Side-chain swaps in a minibinder against a histidine triad nucleotide-binding protein

The target is a histidine triad nucleotide-binding protein from the Terrabacteria group, and the sequence may be one domain of it. The site combines a short helix, several strands and the neighbouring loops, faced by a 77-residue helical minibinder.

Target sequence: MIARAADAQSAPTHLHRASAPQDRTDGGRVTSTDDVATSGCLFCQIVTGEIPADKVAENDDALAFRDLNPQAPTHVLIIPKVHSPTLPELAAEQPAAAVAVLLMAREVAESEGIVDGYRIAFNNGAGAQQTVFHAHAHVLGGREFTWPPG

Starting binder: MELFLPIYSFFEAIVILAKESESIEEGLRLYKKFYEKNGYRNKDGTPRSEKSAEIVERTFEFLKKQGVFRGDAKKLR

A model of the two together, with the target as the first chain:
Amino acid sequence: MIARAADAQSAPTHLHRASAPQDRTDGGRVTSTDDVATSGCLFCQIVTGEIPADKVAENDDALAFRDLNPQAPTHVLIIPKVHSPTLPELAAEQPAAAVAVLLMAREVAESEGIVDGYRIAFNNGAGAQQTVFHAHAHVLGGREFTWPPG
Amino acid sequence: MELFLPIYSFFEAIVILAKESESIEEGLRLYKKFYEKNGYRNKDGTPRSEKSAEIVERTFEFLKKQGVFRGDAKKLR
Repeated sequence: MIARAADAQSAPTHLHRASAPQDRTDGGRVTSTDDVATSGCLFCQIVTGEIPADKVAENDDALAFRDLNPQAPTHVLIIPKVHSPTLPELAAEQPAAAVAVLLMAREVAESEGIVDGYRIAFNNGAGAQQTVFHAHAHVLGGREFTWPPG
Repeated sequence: MELFLPIYSFFEAIVILAKESESIEEGLRLYKKFYEKNGYRNKDGTPRSEKSAEIVERTFEFLKKQGVFRGDAKKLR
């Protein structure tokens, strides 16, 4: 008897996409010198260390650093190390990286002593005043928050 | 752009301030004014980061290099 099996496609695309932010060798990224996706991205420069930051936490997937114009006693930004313009786009294309941002937010809330009450917020698009198009979340805590949120 | 509303992030604010500025010096002046009105400080009134001045200046330098500043977005070939 011969089993005739259509093989399951190796499907976890998020797994492959998360395995590397595309090793993107510089020779293969010539468009990035004319493209603001990475060379013109402020947060990519923080990931590489070209622009310093007041780091709070870091792992292979994400970086947390303090905002210099804090809107609460704790105000920490969390960014994926891979470049994606928004958090929803990151979640669609690289869900493991989006989860890593959320998990780091929990880690930051613990280390900042705000587990009893914090907000995680992100702005999507210029209509919500996003001006840096590299996905980022804000962790805010250490004061009372109200409704409406904004 | 006249949105000097409280901005949720330094990095959102600094991009807006660069777009409103023709020079790094003007950007730094606008940032100081913005921070005095909007920044959250330690309880003793000191800034949250001792490196903040360096970070602000390096960030404006980067944005200047990227042509974000007003009137100095150099035409390229």

All structures and binding effects here are computed estimates that only experiment could confirm. Each design is made from the best design so far, and swaps always refer to binder residues.

1. Phe11→Tyr alters a residue in the binder's first helix that sits against target Leu42, Phe43, Ile46 and Phe65. Predicted affinity for the target increases over the starting design. Tyrosine keeps this hydrophobic cluster and also reaches target Asp67 and Leu77, probably because its hydroxyl extends the ring toward a polar edge. The swap is carried forward.

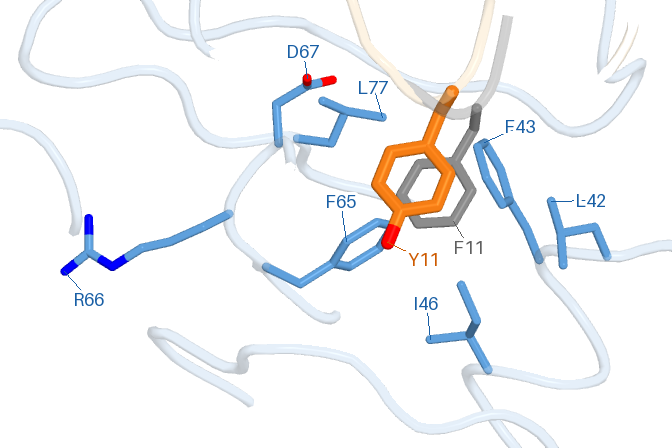
Phe11→Tyr among target Leu42, Phe43, Ile46, Phe65, Asp67 and Leu77, with the old side chain gray, the new one orange and target residues blue. These views use one predicted model apiece and draw its polar contacts as dashes; a bond that most other predictions lack is treated as absent in the text.

2. In Tyr11→Phe + Phe34→Leu + Ser49→Asp, Tyr11 starts in that cluster, Phe34 rests on target Asn69 and Ser49 grazes target Asp54. One would expect this variant to bind far more weakly than the best design so far. The pose shifts, Phe11 lacks the Asp67 contact, Leu34 only brushes Asn69 and Asp49 has no stable partner. The reversion probably contributes, but may not act alone. The swaps are dropped.

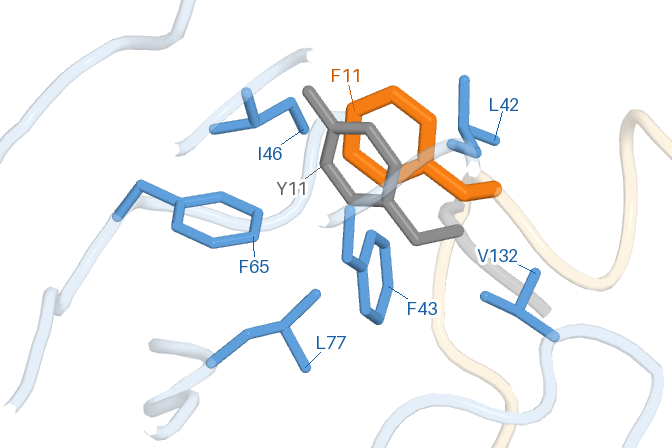
Tyr11→Phe with target Leu42, Phe43, Ile46, Phe65 and Leu77, the old binder overlaid on the new pose.

3. Glu12→Asp + Arg48→His + Phe62→Val changes a hydrogen-bond partner of target Thr131, His136 and His138, an arginine skimming target Pro70 and Pro73, and a ring covering target Gly40, Cys41, Leu42, Gln45 and Ile51. The set is predicted to underperform the best design so far by a wide margin and is discarded. Asp12 still bonds to Thr131 and His136, but His48 disengages and Val62 reaches only Ile51. Losing the ring's broad coverage is a plausible cause.

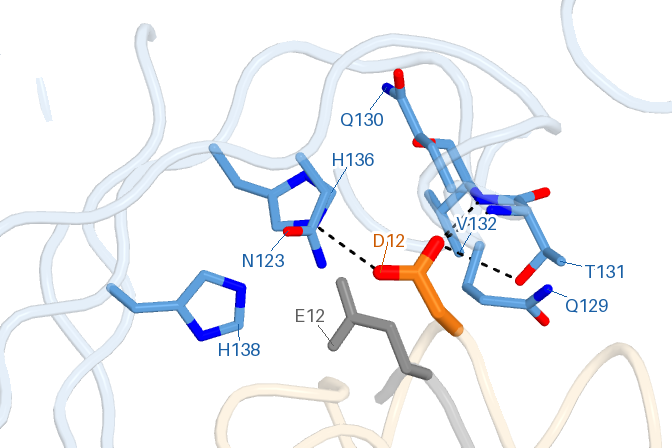
Glu12→Asp with target Thr131, Val132, His136 and His138.

4. Ser52→Asn + Glu57→Lys involves the third helix, where Ser52 touches target Leu68 and Glu57 has no lasting target contact. Put simply, the pair is predicted to make the binder hold less tightly, and it is not kept. Asn52 adds a hydrogen bond to the Leu68 backbone, while Lys57 stays off the target. The contacts do not explain the loss.

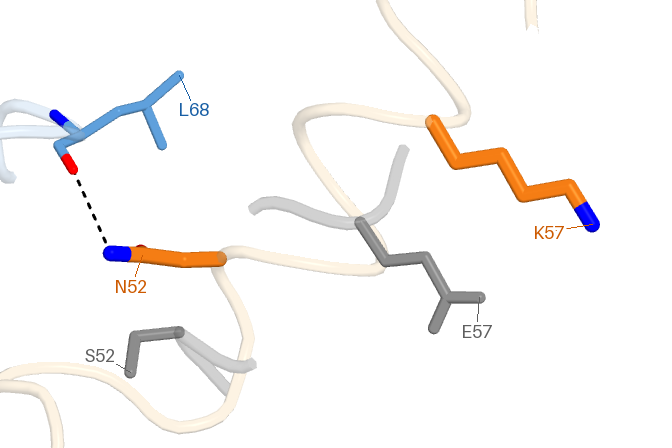
Ser52→Asn + Glu57→Lys with target Leu68.

5. Arg48→Glu reverses the charge of a residue lying lightly against target Pro70 and Pro73. The computed binding outcome, relative to the best design so far, is a loss. Glu48 finds no stable partner, and binder Tyr40 and Ile55 lose contact with target Pro70 and Ala53, respectively. An acid may be unwelcome near target Asp54 and Asp67, or arginine may support nearby packing. Arg48 stays.

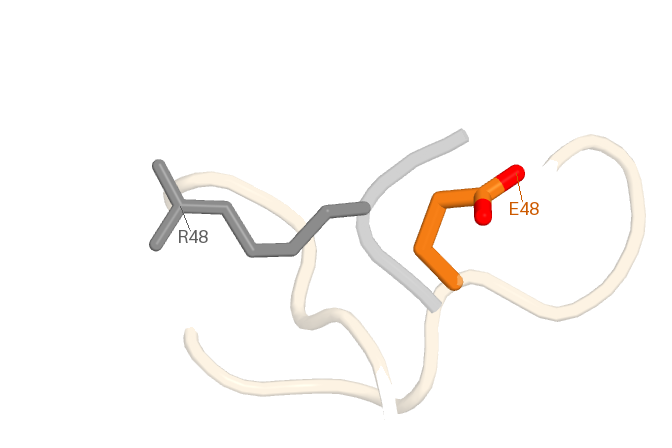
Arg48→Glu with the old binder overlaid on the new pose and no target residue close enough to draw.

6. Asn38→Arg + Ser49→Gly replaces two marginal residues, Asn38 near target Asn69 and Gln71, and Ser49 near target Asp54. Modelled affinity decreases relative to the best design so far, and neither swap is retained. Arg38 only grazes Asn69, and Gly49 only grazes Leu68. These faint contacts explain little, although glycine could loosen the third helix.

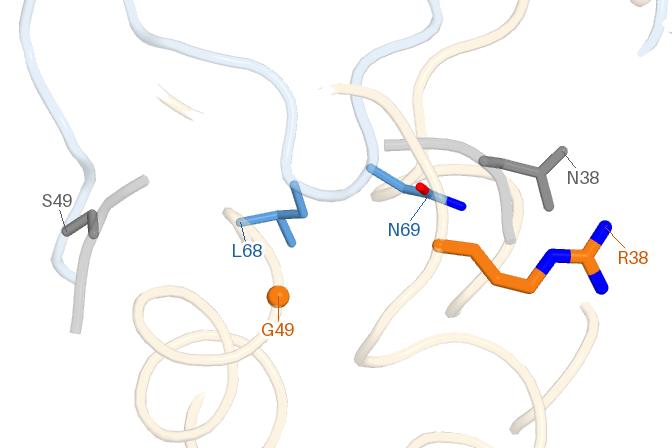
Asn38→Arg + Ser49→Gly with target Leu68 and Asn69, the old binder overlaid on the new pose.

7. In Tyr8→Phe + Gly39→Glu + Ser52→Leu, Tyr8 has backbone hydrogen bonds with target Asn69 and Gln71, Gly39 has one with Asn69, and Ser52 meets Leu68. One would expect much weaker binding than for the best design so far. Leu52 keeps its contact, but both loop positions lose their bonds, and Phe8 merely brushes target His75, Asn123, Gln129 and His138. Weakened anchoring of the binder's loops is the likely reason. The design is set aside.

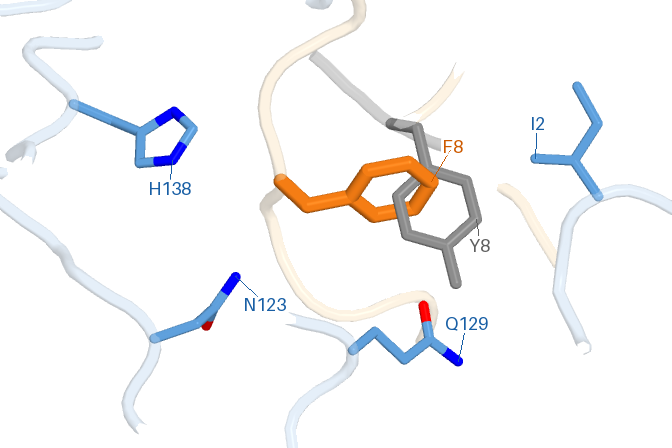
Tyr8→Phe with target Asn123, Gln129 and His138, the old binder overlaid on the new pose.

8. Tyr35→Phe removes a hydroxyl from a second-helix residue resting on target Asn69. The variant is predicted to underperform the best design so far and is not adopted. Phe35 still lies on Asn69, so no lost contact at this position explains the result. A polar group may simply suit the neighbouring amide better.

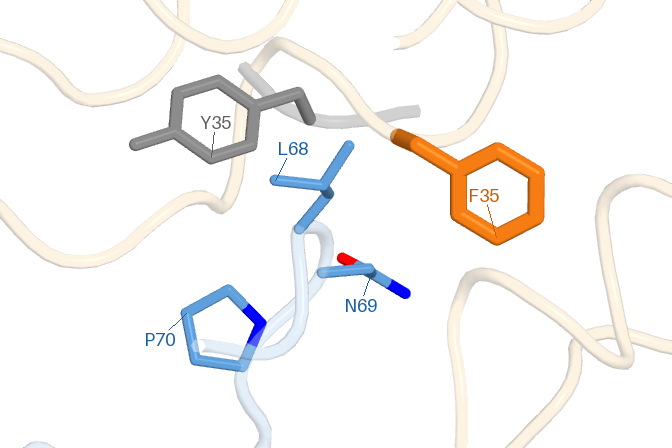
Tyr35→Phe with target Leu68, Asn69 and Pro70.

9. Phe10→Leu + Glu12→Ser + Tyr40→Val changes Phe10, which meets target Asp67 to Asn69; Glu12, bonded to Thr131 and the two histidines; and Tyr40, which lies along target Pro70 to Pro73 and Arg143. In short, the binder is predicted to hold far less tightly, and the swaps are dropped. Leu10 preserves its contacts, but Ser12 bonds only to Thr131, and Val40 loses both close packing and a backbone bond to Pro70. Both side chains are probably too short.

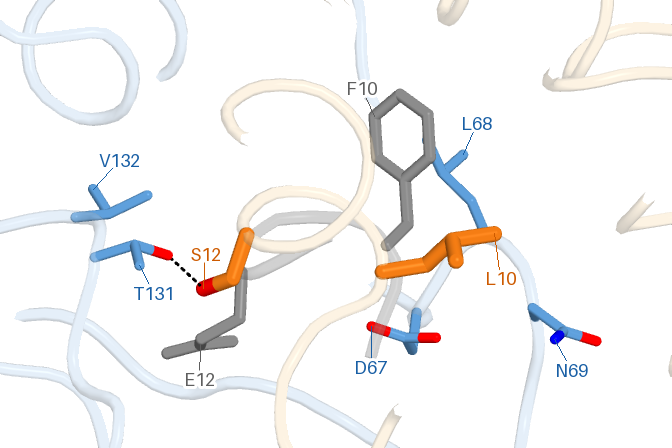
Phe10→Leu + Glu12→Ser with target Asp67, Leu68, Asn69, Thr131 and Val132, the old binder overlaid on the new pose.

10. Val56→Phe enlarges a third-helix residue in slight contact with target Leu68. The predicted outcome against the best design so far is a large loss. Phe56 makes no lasting target contact, and binder Phe10 comes off Asn69. The ring may crowd the binder's own core and displace interface residues. Val56 stays.

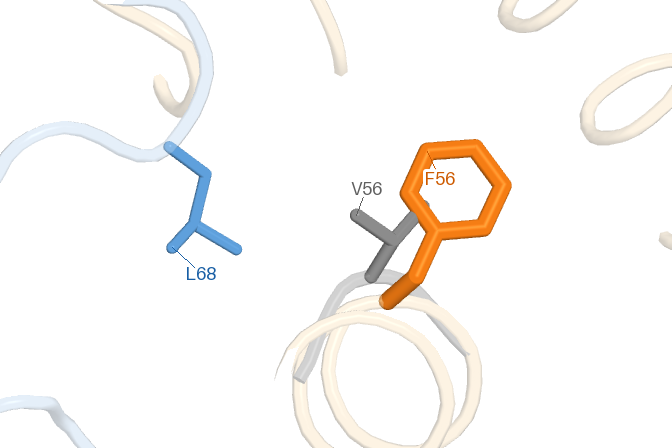
Val56→Phe with target Leu68.

11. Tyr11→Phe + Arg48→Tyr changes the tyrosine in the hydrophobic cluster and the arginine beside target Pro70 and Pro73. Predicted affinity falls steeply relative to the best design so far. Tyr48 bonds to the Asp67 backbone and rests on Leu68 and Pro70, while Phe11 again lacks the Asp67 contact. The new contacts apparently cannot offset losing the hydroxyl, the arginine or both. Neither swap is kept.

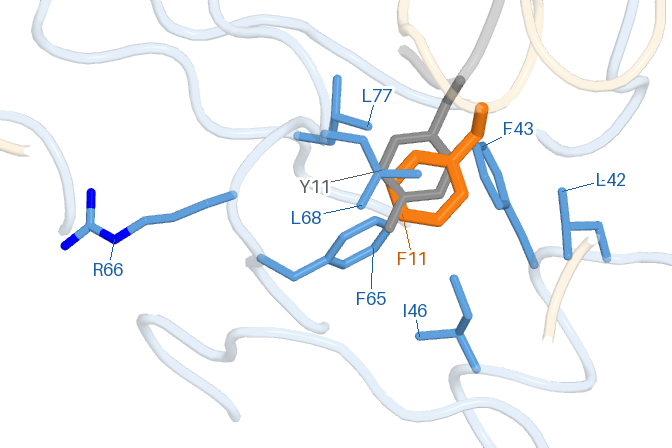
Tyr11→Phe with target Leu42, Phe43, Ile46, Phe65, Leu68 and Leu77.

12. Tyr11→Ile puts a branched aliphatic side chain in place of the ring spanning target Leu42 to Leu77. One would expect this variant to bind more weakly than the best design so far. Ile11 retains Leu42, Phe43 and Ile46 but misses Phe65, Asp67 and Leu77, and binder Glu12 and Val15 lose contacts with Thr131. The pocket seems to need reach as well as hydrophobicity, so Tyr11 remains.

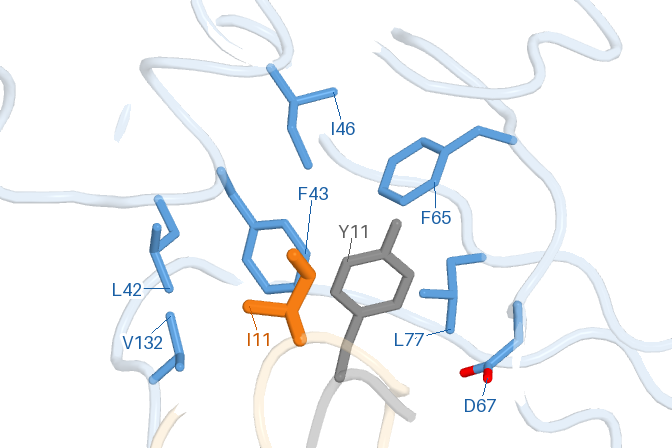
Tyr11→Ile with target Leu42, Phe43, Ile46, Phe65, Asp67 and Leu77.

13. Glu12→Leu + Tyr35→Leu makes two polar side chains aliphatic, one bonded to target Thr131, His136 and His138 and the other lying on Asn69. The pair is predicted to rank far below the best design so far and is discarded. No reliable binding arrangement emerges, so the new contacts are unknown. Leucine's inability to form side-chain hydrogen bonds may matter at either position.

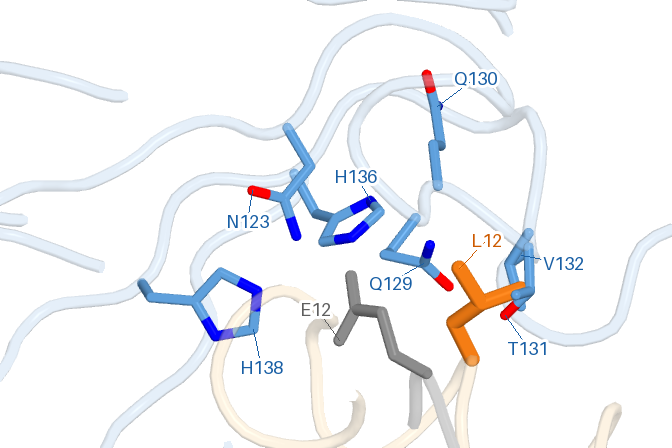
Glu12→Leu with target Thr131, His136 and His138, the variant overlaid on the earlier design's pose.

14. In Ile7→Phe + Glu12→Asp + Ser52→Asn, Ile7 lies on target Gln71, Glu12 bonds to Thr131 and the histidines, and Ser52 touches Leu68. Put simply, the binder is predicted to hold about as tightly as before. Phe7 only skims Gln71, Asp12 keeps Thr131 and His136 but not His138, and Asn52 stays on Leu68. The swaps may be neutral or may cancel, and the best design so far is unchanged.

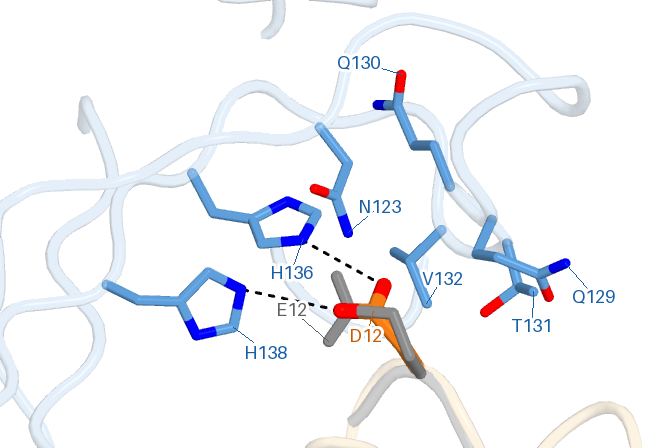
Glu12→Asp with target Gln130, Thr131, His136 and His138.

15. Val15→Tyr enlarges a first-helix residue that sits against target Thr131. The computed binding outcome is a loss relative to the best design so far. Tyr15 meets Val132 instead, suggesting that the ring cannot fit where valine sits beside the threonine. Val15 is retained.

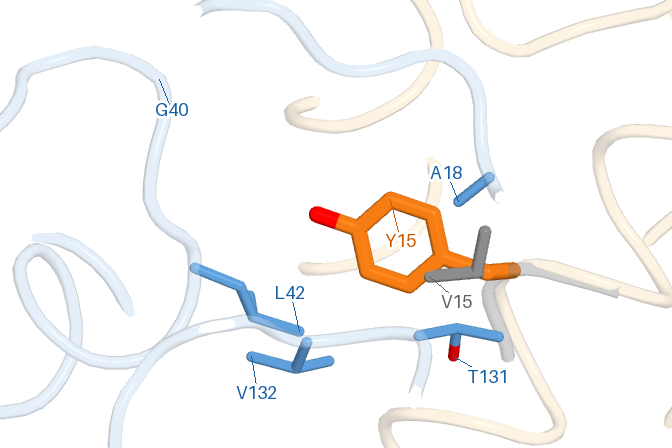
Val15→Tyr with target Leu42, Thr131 and Val132, the old binder overlaid on the new pose.

16. Phe10→Ala + Tyr35→Asp + Ser52→Asn changes three residues around one target loop: Phe10 meets Asp67 to Asn69, Tyr35 meets Asn69 and Ser52 meets Leu68. Predicted affinity increases over the best design so far. Ala10 keeps the backbone bond to Asp67 and its packing, Asp35 hydrogen-bonds to Asn69, and Asn52 remains on Leu68. Binder Ile7 also engages target Asn123 and His138. Less bulk and a new polar bond may seat the loop better, though no swap can be credited alone. All three are carried forward.

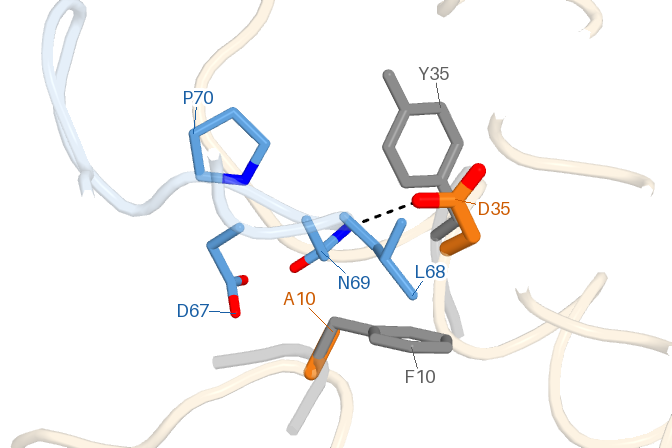
Phe10→Ala + Tyr35→Asp with target Asp67, Leu68, Asn69 and Pro70.

17. In Pro6→Gly + Glu12→Asp, Pro6 grazes target Gly150, and Glu12 now bonds to Thr131 and His136 and rests on Val132. One would expect this variant to bind more tightly than the best design so far. Gly6 makes a backbone bond with Gln71, binder Tyr8 gains bonds to Asn69 and Gln71, and Asp12 adds bonds to Thr131 and the Val132 backbone. Glycine may free the loop to settle while the shorter acid fits closely, but their shares are unresolved. Both are carried forward.

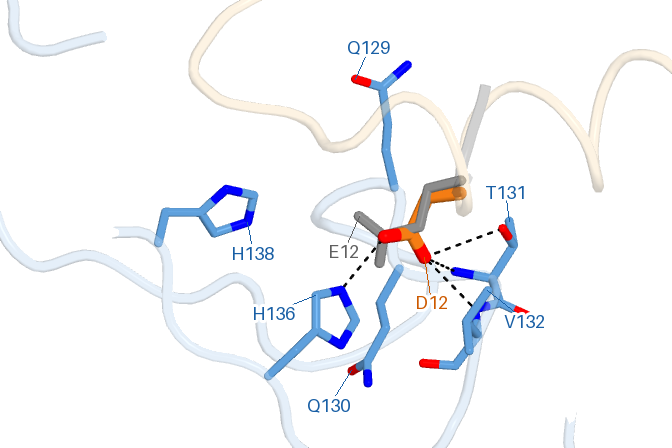
Glu12→Asp with target Thr131, Val132, His136 and His138.

18. Phe34→Thr + Tyr40→Trp replaces the ring on target Asn69 and the ring along target Gln71 to Pro73 and Arg143. The pair is predicted to underperform the best design so far by a wide margin. Trp40 keeps its contacts and adds a bond to the Gln71 backbone, but Thr34 scarcely reaches Asn69, and binder Tyr8 loses its hold on Asn69 and Gln71. Either swap could have disturbed this network, and both are dropped.

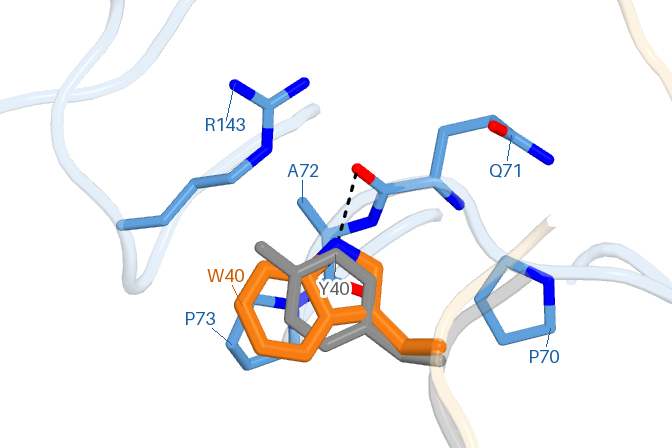
Tyr40→Trp with target Pro70, Gln71, Ala72, Pro73 and Arg143.

The best design overall is design 17, which carries Pro6→Gly + Phe10→Ala + Phe11→Tyr + Glu12→Asp + Tyr35→Asp + Ser52→Asn. It is predicted to bind far better than the starting binder, and its interface is modelled with confidence.

Final binder: MELFLGIYSAYDAIVILAKESESIEEGLRLYKKFDEKNGYRNKDGTPRSEKNAEIVERTFEFLKKQGVFRGDAKKLR

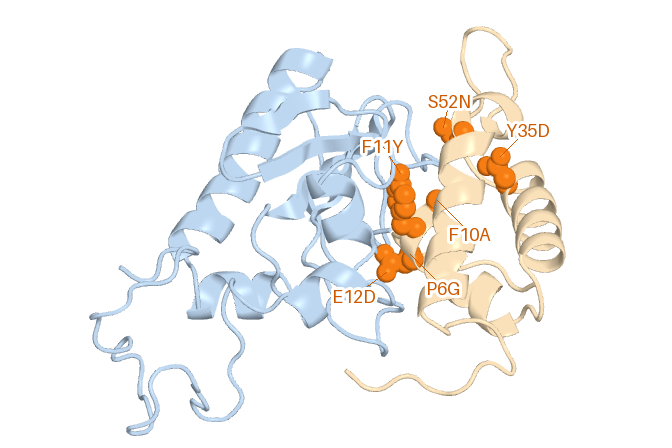
The final complex, with the target pale blue, the binder pale orange and side chains that differ from the start as orange spheres.

The predictions favor tyrosine at binder position 11, filling the pocket of target Leu42, Phe43, Ile46, Phe65 and Leu77 better than phenylalanine or isoleucine. They favor an acid at 12 for target Thr131 and His136, with compact Val15 alongside. Around target Asp67 to Pro73, they favor hydrogen bonds from Gly6, Tyr8, Asp35 and Asn52, a small residue at 10, and the rings of Phe34 and Tyr40, while Phe62 covers the patch around target Leu42 and Ile51. These last preferences rest mostly on combined swaps. The predictions argue against large rings at 15 or 56, glutamate at 48 and phenylalanine at 35, and, less directly, against shrinking 34, 40 or 62 or removing the acid at 12.